Editing a minibinder against BLOC-1 subunit 5

The target was biogenesis of lysosome-related organelles complex 1 (BLOC-1) subunit 5 from Elysia, possibly a single domain of the protein. Its sequence was: MIKSLVAAYLLIECKMSHKAENFVIQDYTFEEFQKRLGDLREVAKTILEKIANSDNLPSTKEENYTSCVQNLTDRINLLNEFASHLDKQRKELREKSKDTDDDEKKIEVMEAKSKLKTVEDFLDIIEAERKREDFYRKKATEKYMENYLEITKGKGSDSS

The site was mostly helical, bringing the target's N-terminal stretch together with a segment much later in the chain, and it mixed hydrophobic side chains with many charged ones. An 89-residue minibinder faced it with its second and third helices. The starting design was: SAEEALERLKREYERLKRKYERIKEKFAREGATEEIRRELIELLKEMGDLSEEVREEAWKNPSLFLKLLEEVRDLIFEAVDLLEEVERQ

Predicted starting complex, target first:
């Protein structure tokens, strides 16, 4: 039985997909990104099972909340890593997209502009996903801090 | 087609949005119950599945699916905030 808001934050990402089309970005493929993200989502399922079967002791909550925040941080870092690769492509494509009077280069410029649009669209999707993961991390961090403050208050009181 | 996928996913979004509104109305009448908490968690699982399907389509056709991806994200945010309120009671 799931009784923790932290468990709820992780449930939203319960299904992996392997149906996405390939998108190669230099030496870093969309397949590699998807596999690494899928691995992090499988870890999230393990954390959810652990929370579901855990007692509600403050030390157990601290361990579980730490694992949740770390998993979300790793997912955000992965999204940022992929965005960094796309941003490098965007900068290169912006240079290649500059208008020219050279008829020989006009086709290259048109191709670069089309690719630039595609890369910018992917960056928008990554930003939407990053905002979602950041929202969950904010919520999980709040729960971690609430529990930490209870532990610290109890220790301060007991240390008399 | 991409347009057919968009319309299918939009219909699923509207279905989940109506389900969310029903749960929210139930919470307003009855307060926090275990049934409402369970229903909301199950709804969040369905919303997560929809978000994943929309994301898969968005990688194939970003300009067509980005708005729906953001709408599903925002609905999830509302549902998470409601679950947080339910858990506080």
């Amino acid at each position: 039985m799931i009784k923790s808001l932290v468990a709820a934050y992780l449930l939203i990402e319960c299904k992996m997909s392997h149906k996405a089309e390939n998108f190669v970005i230099q030496d870093y493929t969309f397949e590699e990104f998807q596999k690494r993200l899928g691995d992090l989502r499988e870890v999230a399922k393990t954390i959810l099972e652990k929370i579901a079967n855990s007692d509600n002791l403050p030390s157990t909550k601290e361990e579980n909340y730490t694992s949740c925040v770390q998993n979300l941080t790793d997912r955000i870092n992965l999204l940022n890593e992929f965005a960094s690769h796309l941003d490098k492509q965007r900068k290169e494509l912006r240079e290649k997209s500059k208008d020219t009077d050279d008829d020989e280069k006009k086709i290259e410029v048109m191709e670069a502009k089309s690719k630039l649009k595609t890369v910018e669209d992917f960056l928008d999707i990554i930003e939407a996903e990053r905002k979602r993961e950041d929202f969950y991390r904010k919520k999980a961090t709040e729960k971690y801090m609430e529990n930490y403050l209870e532990i610290t208050k109890g220790k301060g009181s007991d240390s008399s | 087609s991409a347009e057919e996928a968009l319309e299918r996913l939009k219909r699923e979004y509207e279905r989940l949005k109506r389900k969310y509104e029903r749960i929210k109305e139930k919470f307003a009448r009855e307060g926090a119950t275990e049934e409402i908490r369970r229903e909301l968690i199950e709804l969040l699982k369905e919303m997560g599945d929809l978000s994943e399907e929309v994301r898969e389509e968005a990688w194939k056709n970003p300009s067509l699916f980005l708005k729906l991806l953001e709408e599903v994200r925002d609905l999830i945010f509302e549902a998470v905030d409601l679950l947080e309120e339910v858990e506080r009671q």

All structures and effects on binding described here were computed by prediction, and none was measured. Each round edited the binder, starting from the best design so far, and was judged against that design.

In round 1, when W59R/P62V was modeled, the complex was greatly destabilized. The binder's W59, on helix 2, had nestled among the target's F30, F82, F122, I125 and I126, while P62, on helix 3, lay against the target's D121, F122 and I125. The variant could not be placed reliably. A charged arginine probably suited such a hydrophobic patch poorly, although the loss of proline may also have mattered. The starting design was kept.

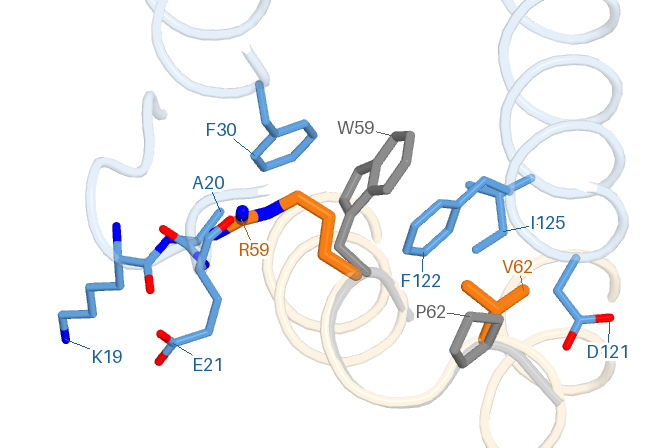
W59R/P62V overlaid on the earlier pose near target F30, D121, F122 and I125, with old side chains gray, new ones orange and target residues blue. These views use one predicted model apiece and draw its polar contacts as dashes; some don't hold up in repeat predictions, and the text doesn't count them.

In round 2, the F77D variant was predicted to bind far worse. F77, on binder helix 3, had rested against the target's R132 and F135, and without it no trustworthy pose emerged. Aspartate can pair with arginine in principle, but it offers none of the broad, flat surface with which a ring covers an arginine or another ring. That lost packing was the likely cause.

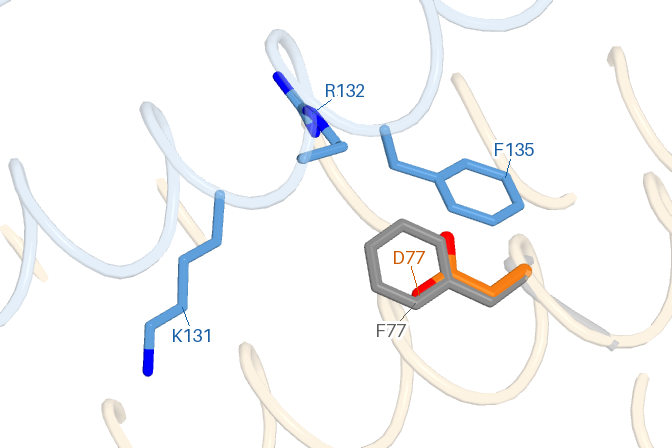
F77D overlaid on the earlier pose, beside target K131, R132 and F135.

Round 3 made E52Q/E84W, and affinity was expected to decrease. On binder helix 2, E52 had touched the target's M16 and formed a salt bridge with its R41, though close to its like-charged E13. Glutamine found no steady partner. On helix 3, E84 had packed against target L5 and paired with target K139, whereas tryptophan lay against target E142 and K143. Binder I76 also lost touch with target Y136. The missing salt bridges may explain the decline, but neither edit was tested alone, and both were dropped.

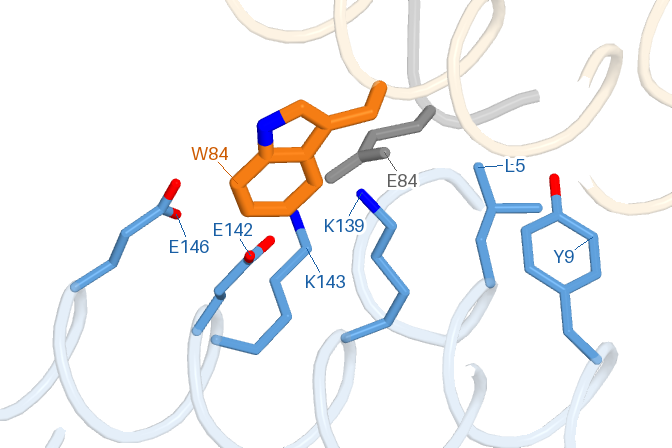
E84W with target L5, K139, E142 and K143.

Round 4 brought A5I/E52A, and the predicted effect was favorable for binding. Position 5, on binder helix 1, had no lasting contact with the target before or after. A52 settled against target K15, giving up the salt bridge to R41 but also ending the close approach to E13. Relief of that repulsion may have helped, though an indirect contribution from isoleucine could not be excluded. Both edits were carried forward.

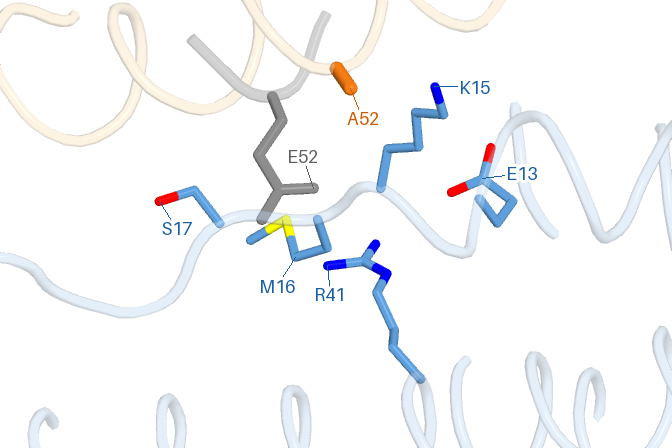
E52A with target E13, K15, M16 and R41.

When A52Y was modeled in round 5, the complex was destabilized. Tyrosine kept the contact with target K15, reached M16 and hydrogen-bonded to the backbone of S17. Elsewhere, binder W59 gained a contact with target F23, while binder D49 stopped packing against K15. The large ring may have disturbed its neighbors, a reminder that added contacts need not improve an interface. Alanine stayed.

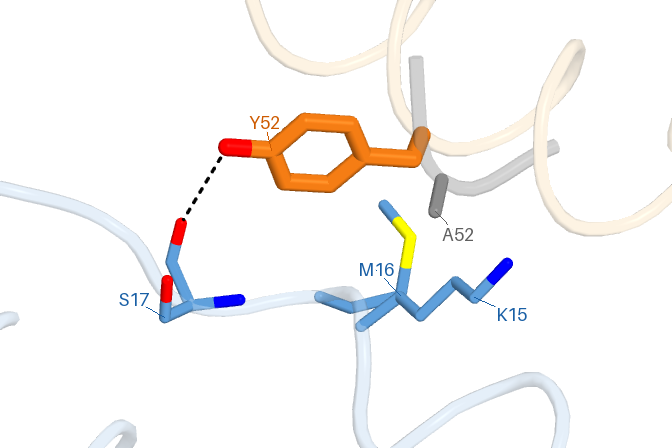
A52Y beside target K15, M16 and S17.

The F77L variant of round 6 was predicted to bind far worse. With the ring that had covered target R132 and F135 gone, the binder had no dependable placement. Leucine is hydrophobic and uncharged, so this result sharpened the lesson of round 2: the position appeared to need the size or flat shape of phenylalanine as well as its nonpolar character.

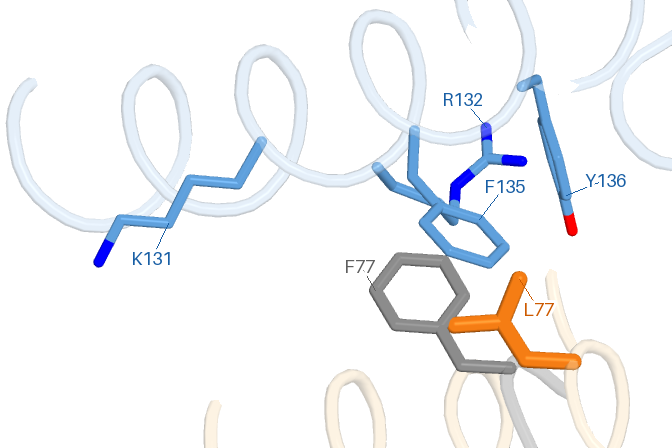
F77L beside target R132, F135 and Y136.

With G48M/P62L, in round 7, predicted affinity fell sharply. G48, on binder helix 2, had only grazed target I12, and binder P62 had fitted against target D121, F122 and I125. The variant's pose was too uncertain to read new contacts from. Either larger side chain could have crowded the interface. Both variants that replaced P62 had fared badly, but each carried another edit, so the case for proline remained circumstantial.

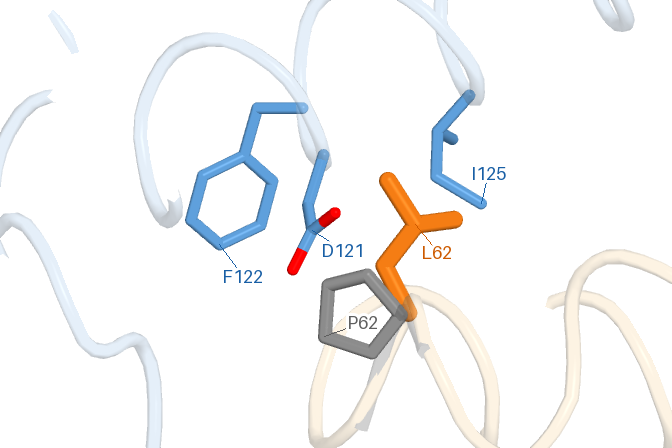
P62L overlaid on the earlier pose, near target D121, F122 and I125.

Round 8 tried L44F/D49Q, whose computed effect was neutral for binding. On binder helix 2, phenylalanine packed against target I12, which leucine had only brushed. Glutamine, however, gave up the salt bridge from D49 to target K15, and binder E84 lost a hydrogen bond to target Y9. Gains and losses may have canceled, or each may have mattered little. Neither edit was retained.

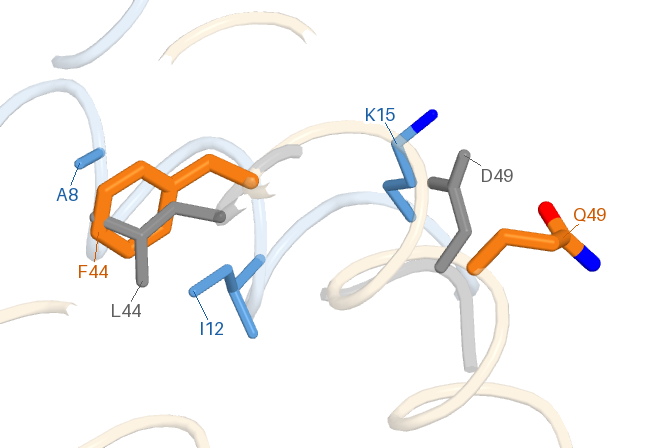
L44F/D49Q with target A8, I12 and K15.

When E56L was modeled in round 9, the complex was essentially unaffected. E56, on binder helix 2, had lain against S17 in a target loop, whereas leucine made only glancing contact with the neighboring M16. The binder's R37, L44 and R55 picked up packing on target I2, Y9 and C14, respectively, while some packing on target K15 and L5 was lost. Contacts seemed to be redistributed without net benefit, and the edit was set aside.

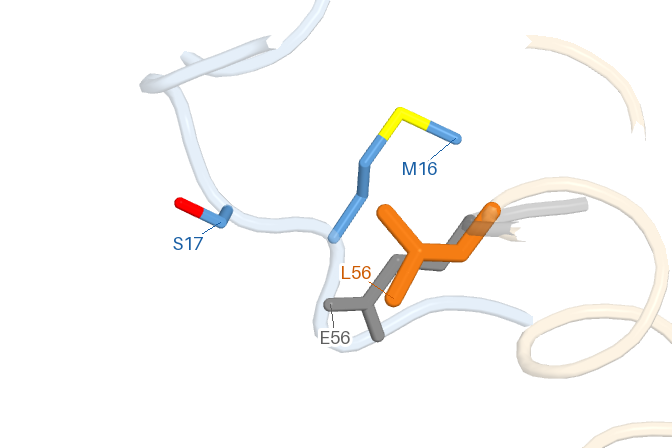
E56L beside target M16 and S17.

In round 10, the L69Y variant was predicted to bind better. L69, on binder helix 3, had touched target I125. Tyrosine instead packed against target A128 and hydrogen-bonded to E129 and R132, and binder R73 gained a hydrogen bond to the backbone of A128. Binder L66 and I76 lost contacts with target D124 and Y136, respectively. A ring tipped with a hydroxyl plausibly suited this spot, where a small nonpolar residue sits beside charged ones. L69Y joined the best design so far.

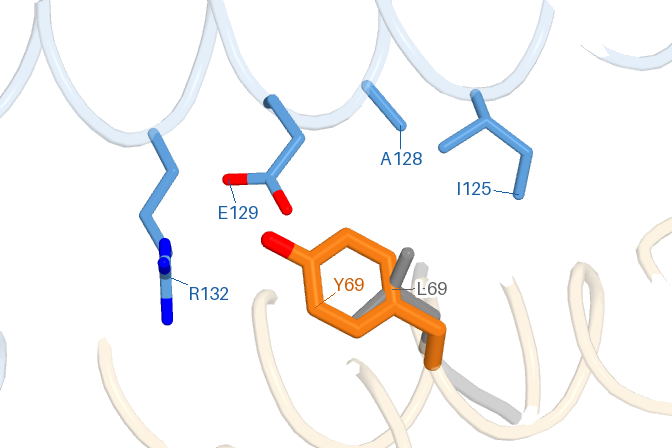
L69Y with target I125, A128, E129 and R132.

Round 11 made K45E/S51E, and affinity was expected to increase. Both positions lay on binder helix 2. Position 45 exchanged contact with target L11 for contact with I2. At position 51, serine's hydrogen bond to target R132 became a salt bridge with added packing. Binder Y69 gave up its own hydrogen bond to R132, W59 replaced R55 in packing against target E129, and L66 regained target D124. Charge pairing with R132 was an attractive explanation, but the credit belonged to the two edits together, and both were carried forward.

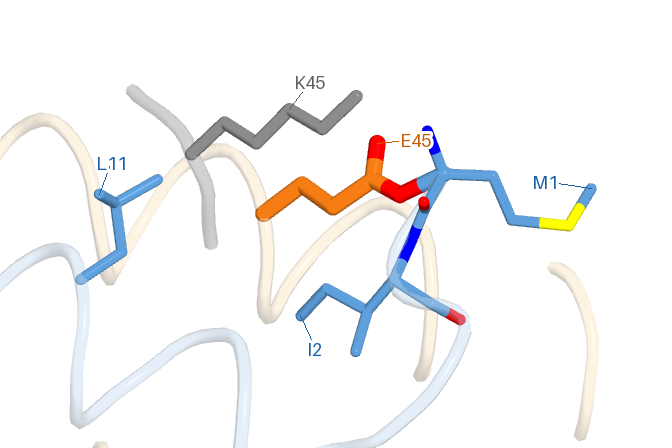
K45E with target M1, I2 and L11.

Round 12 tested R55Q, and the predicted effect was neutral. R55, on binder helix 2, had formed salt bridges with target E13 and E129 and a hydrogen bond to the backbone of I12, while lying against the like-charged R132. Glutamine made just a hydrogen bond to E129, and binder W59 stopped packing on that residue. Removing the repulsion may have offset the lost attractions. Arginine was kept.

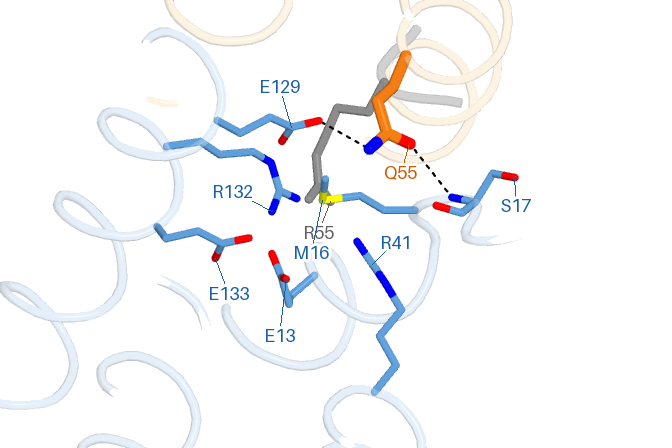
R55Q among target E13, R41, E129 and R132.

When G48S was modeled in round 13, the complex was about as stable as before. Glycine had scarcely reached target I12, and serine made no consistent contact. A small side chain was apparently tolerated here on helix 2, but with no gain the edit was not adopted.

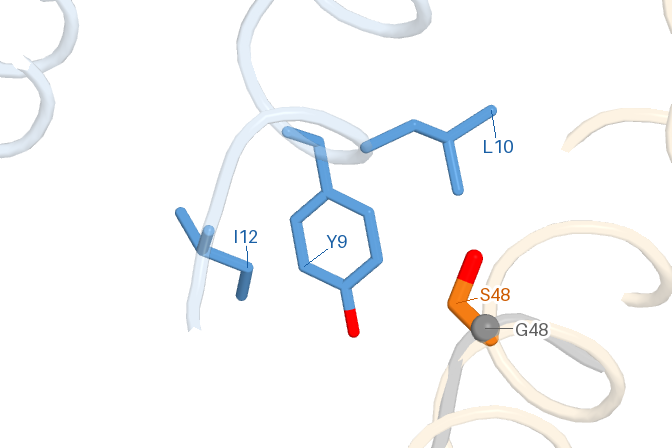
G48S near target Y9, L10 and I12.

Round 14 repeated F77D, now on the best design so far, and the variant was predicted to bind far worse. F77 had packed against target R132, F135 and Y136, whereas aspartate only skimmed the two aromatic residues. The binder shifted, its W59 lost target I126, and its R55 and R73 came near the like-charged target R41 and R132, respectively. Gains elsewhere did not make up for the ring, which seemed to help hold the whole interface in register.

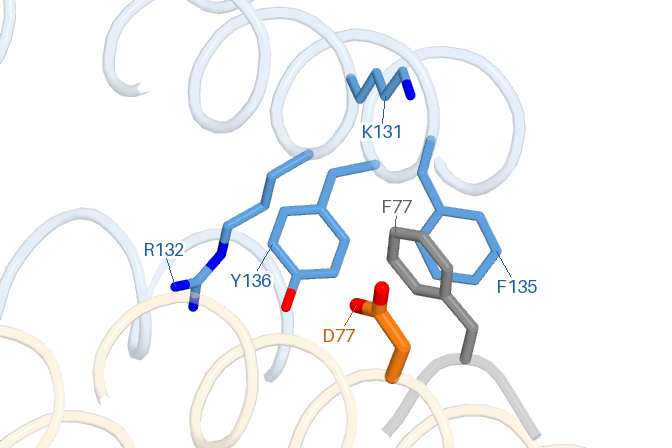
F77D with target K131, R132, F135 and Y136.

With A52E/L66K, in round 15, predicted affinity stayed about level. On binder helix 3, lysine preserved leucine's packing against target D124 and I125 and added a salt bridge to D124. The restored E52 touched target K15 as alanine had, without its earlier closeness to E13, so alanine's advantage may have depended on context. Salt bridges can also yield little, because both charges must shed water to pair. Neither edit was kept.

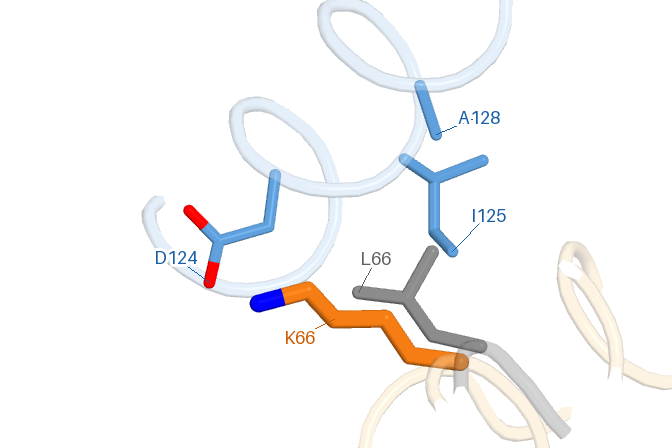
L66K beside target D124, I125 and A128.

Round 16 combined L66K/E84D, with a computed effect that was neutral for binding. Binder K66 again paired with target D124. The shorter D84 lost its packing on target K139 but kept that salt bridge and added one to K143, while remaining near the like-charged E142. Binder W59 lost a hydrogen bond to target E129. Extra charge pairs again brought no clear gain, and the edits were left out.

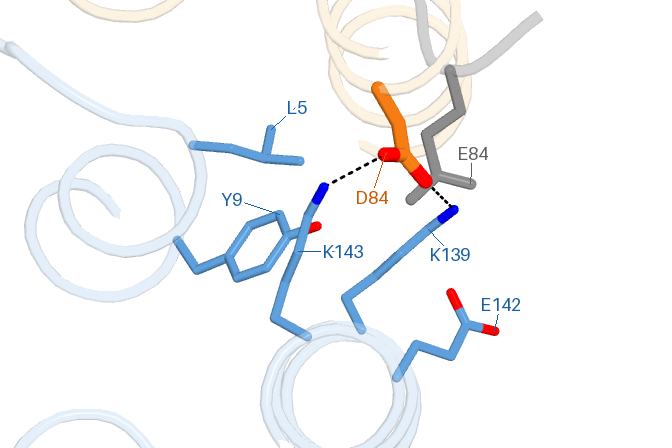
E84D with target K139, E142 and K143.

The best design overall came from round 11 and carried A5I/K45E/S51E/E52A/L69Y. It was predicted to bind far better than the starting design, with a confidently modeled interface. Its sequence was: SAEEILERLKREYERLKRKYERIKEKFAREGATEEIRRELIELLEEMGDLEAEVREEAWKNPSLFLKLYEEVRDLIFEAVDLLEEVERQ

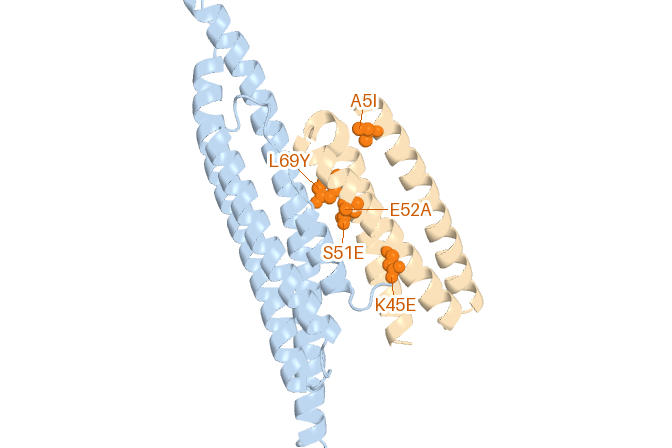
The whole final complex, with the target pale blue, the binder pale orange and the side chains changed from the start as orange spheres.

For this target, the predictions favored a binder anchored by aromatic side chains. The clearest case was phenylalanine at binder position 77, against target R132, F135 and Y136. Tryptophan at 59 and proline at 62 covered the hydrophobic patch around target F122 and I125, although their support came only from paired edits. Between these anchors, the predictions favored tyrosine at 69, packing on target A128 and hydrogen-bonding to E129. They also favored glutamates at 45 and 51 as a pair, the latter bridging to target R132, and alanine at 52 together with isoleucine at 5.

The predictions argued against aspartate or leucine at binder position 77, tyrosine at 52, and the combinations W59R/P62V, G48M/P62L and E52Q/E84W. They were largely indifferent to the edits tried at 44, 49, 55, 56 and 66, even when these added contacts. On balance, they favored preserving the aromatic packing and supplying polar partners for the target's E129 and R132.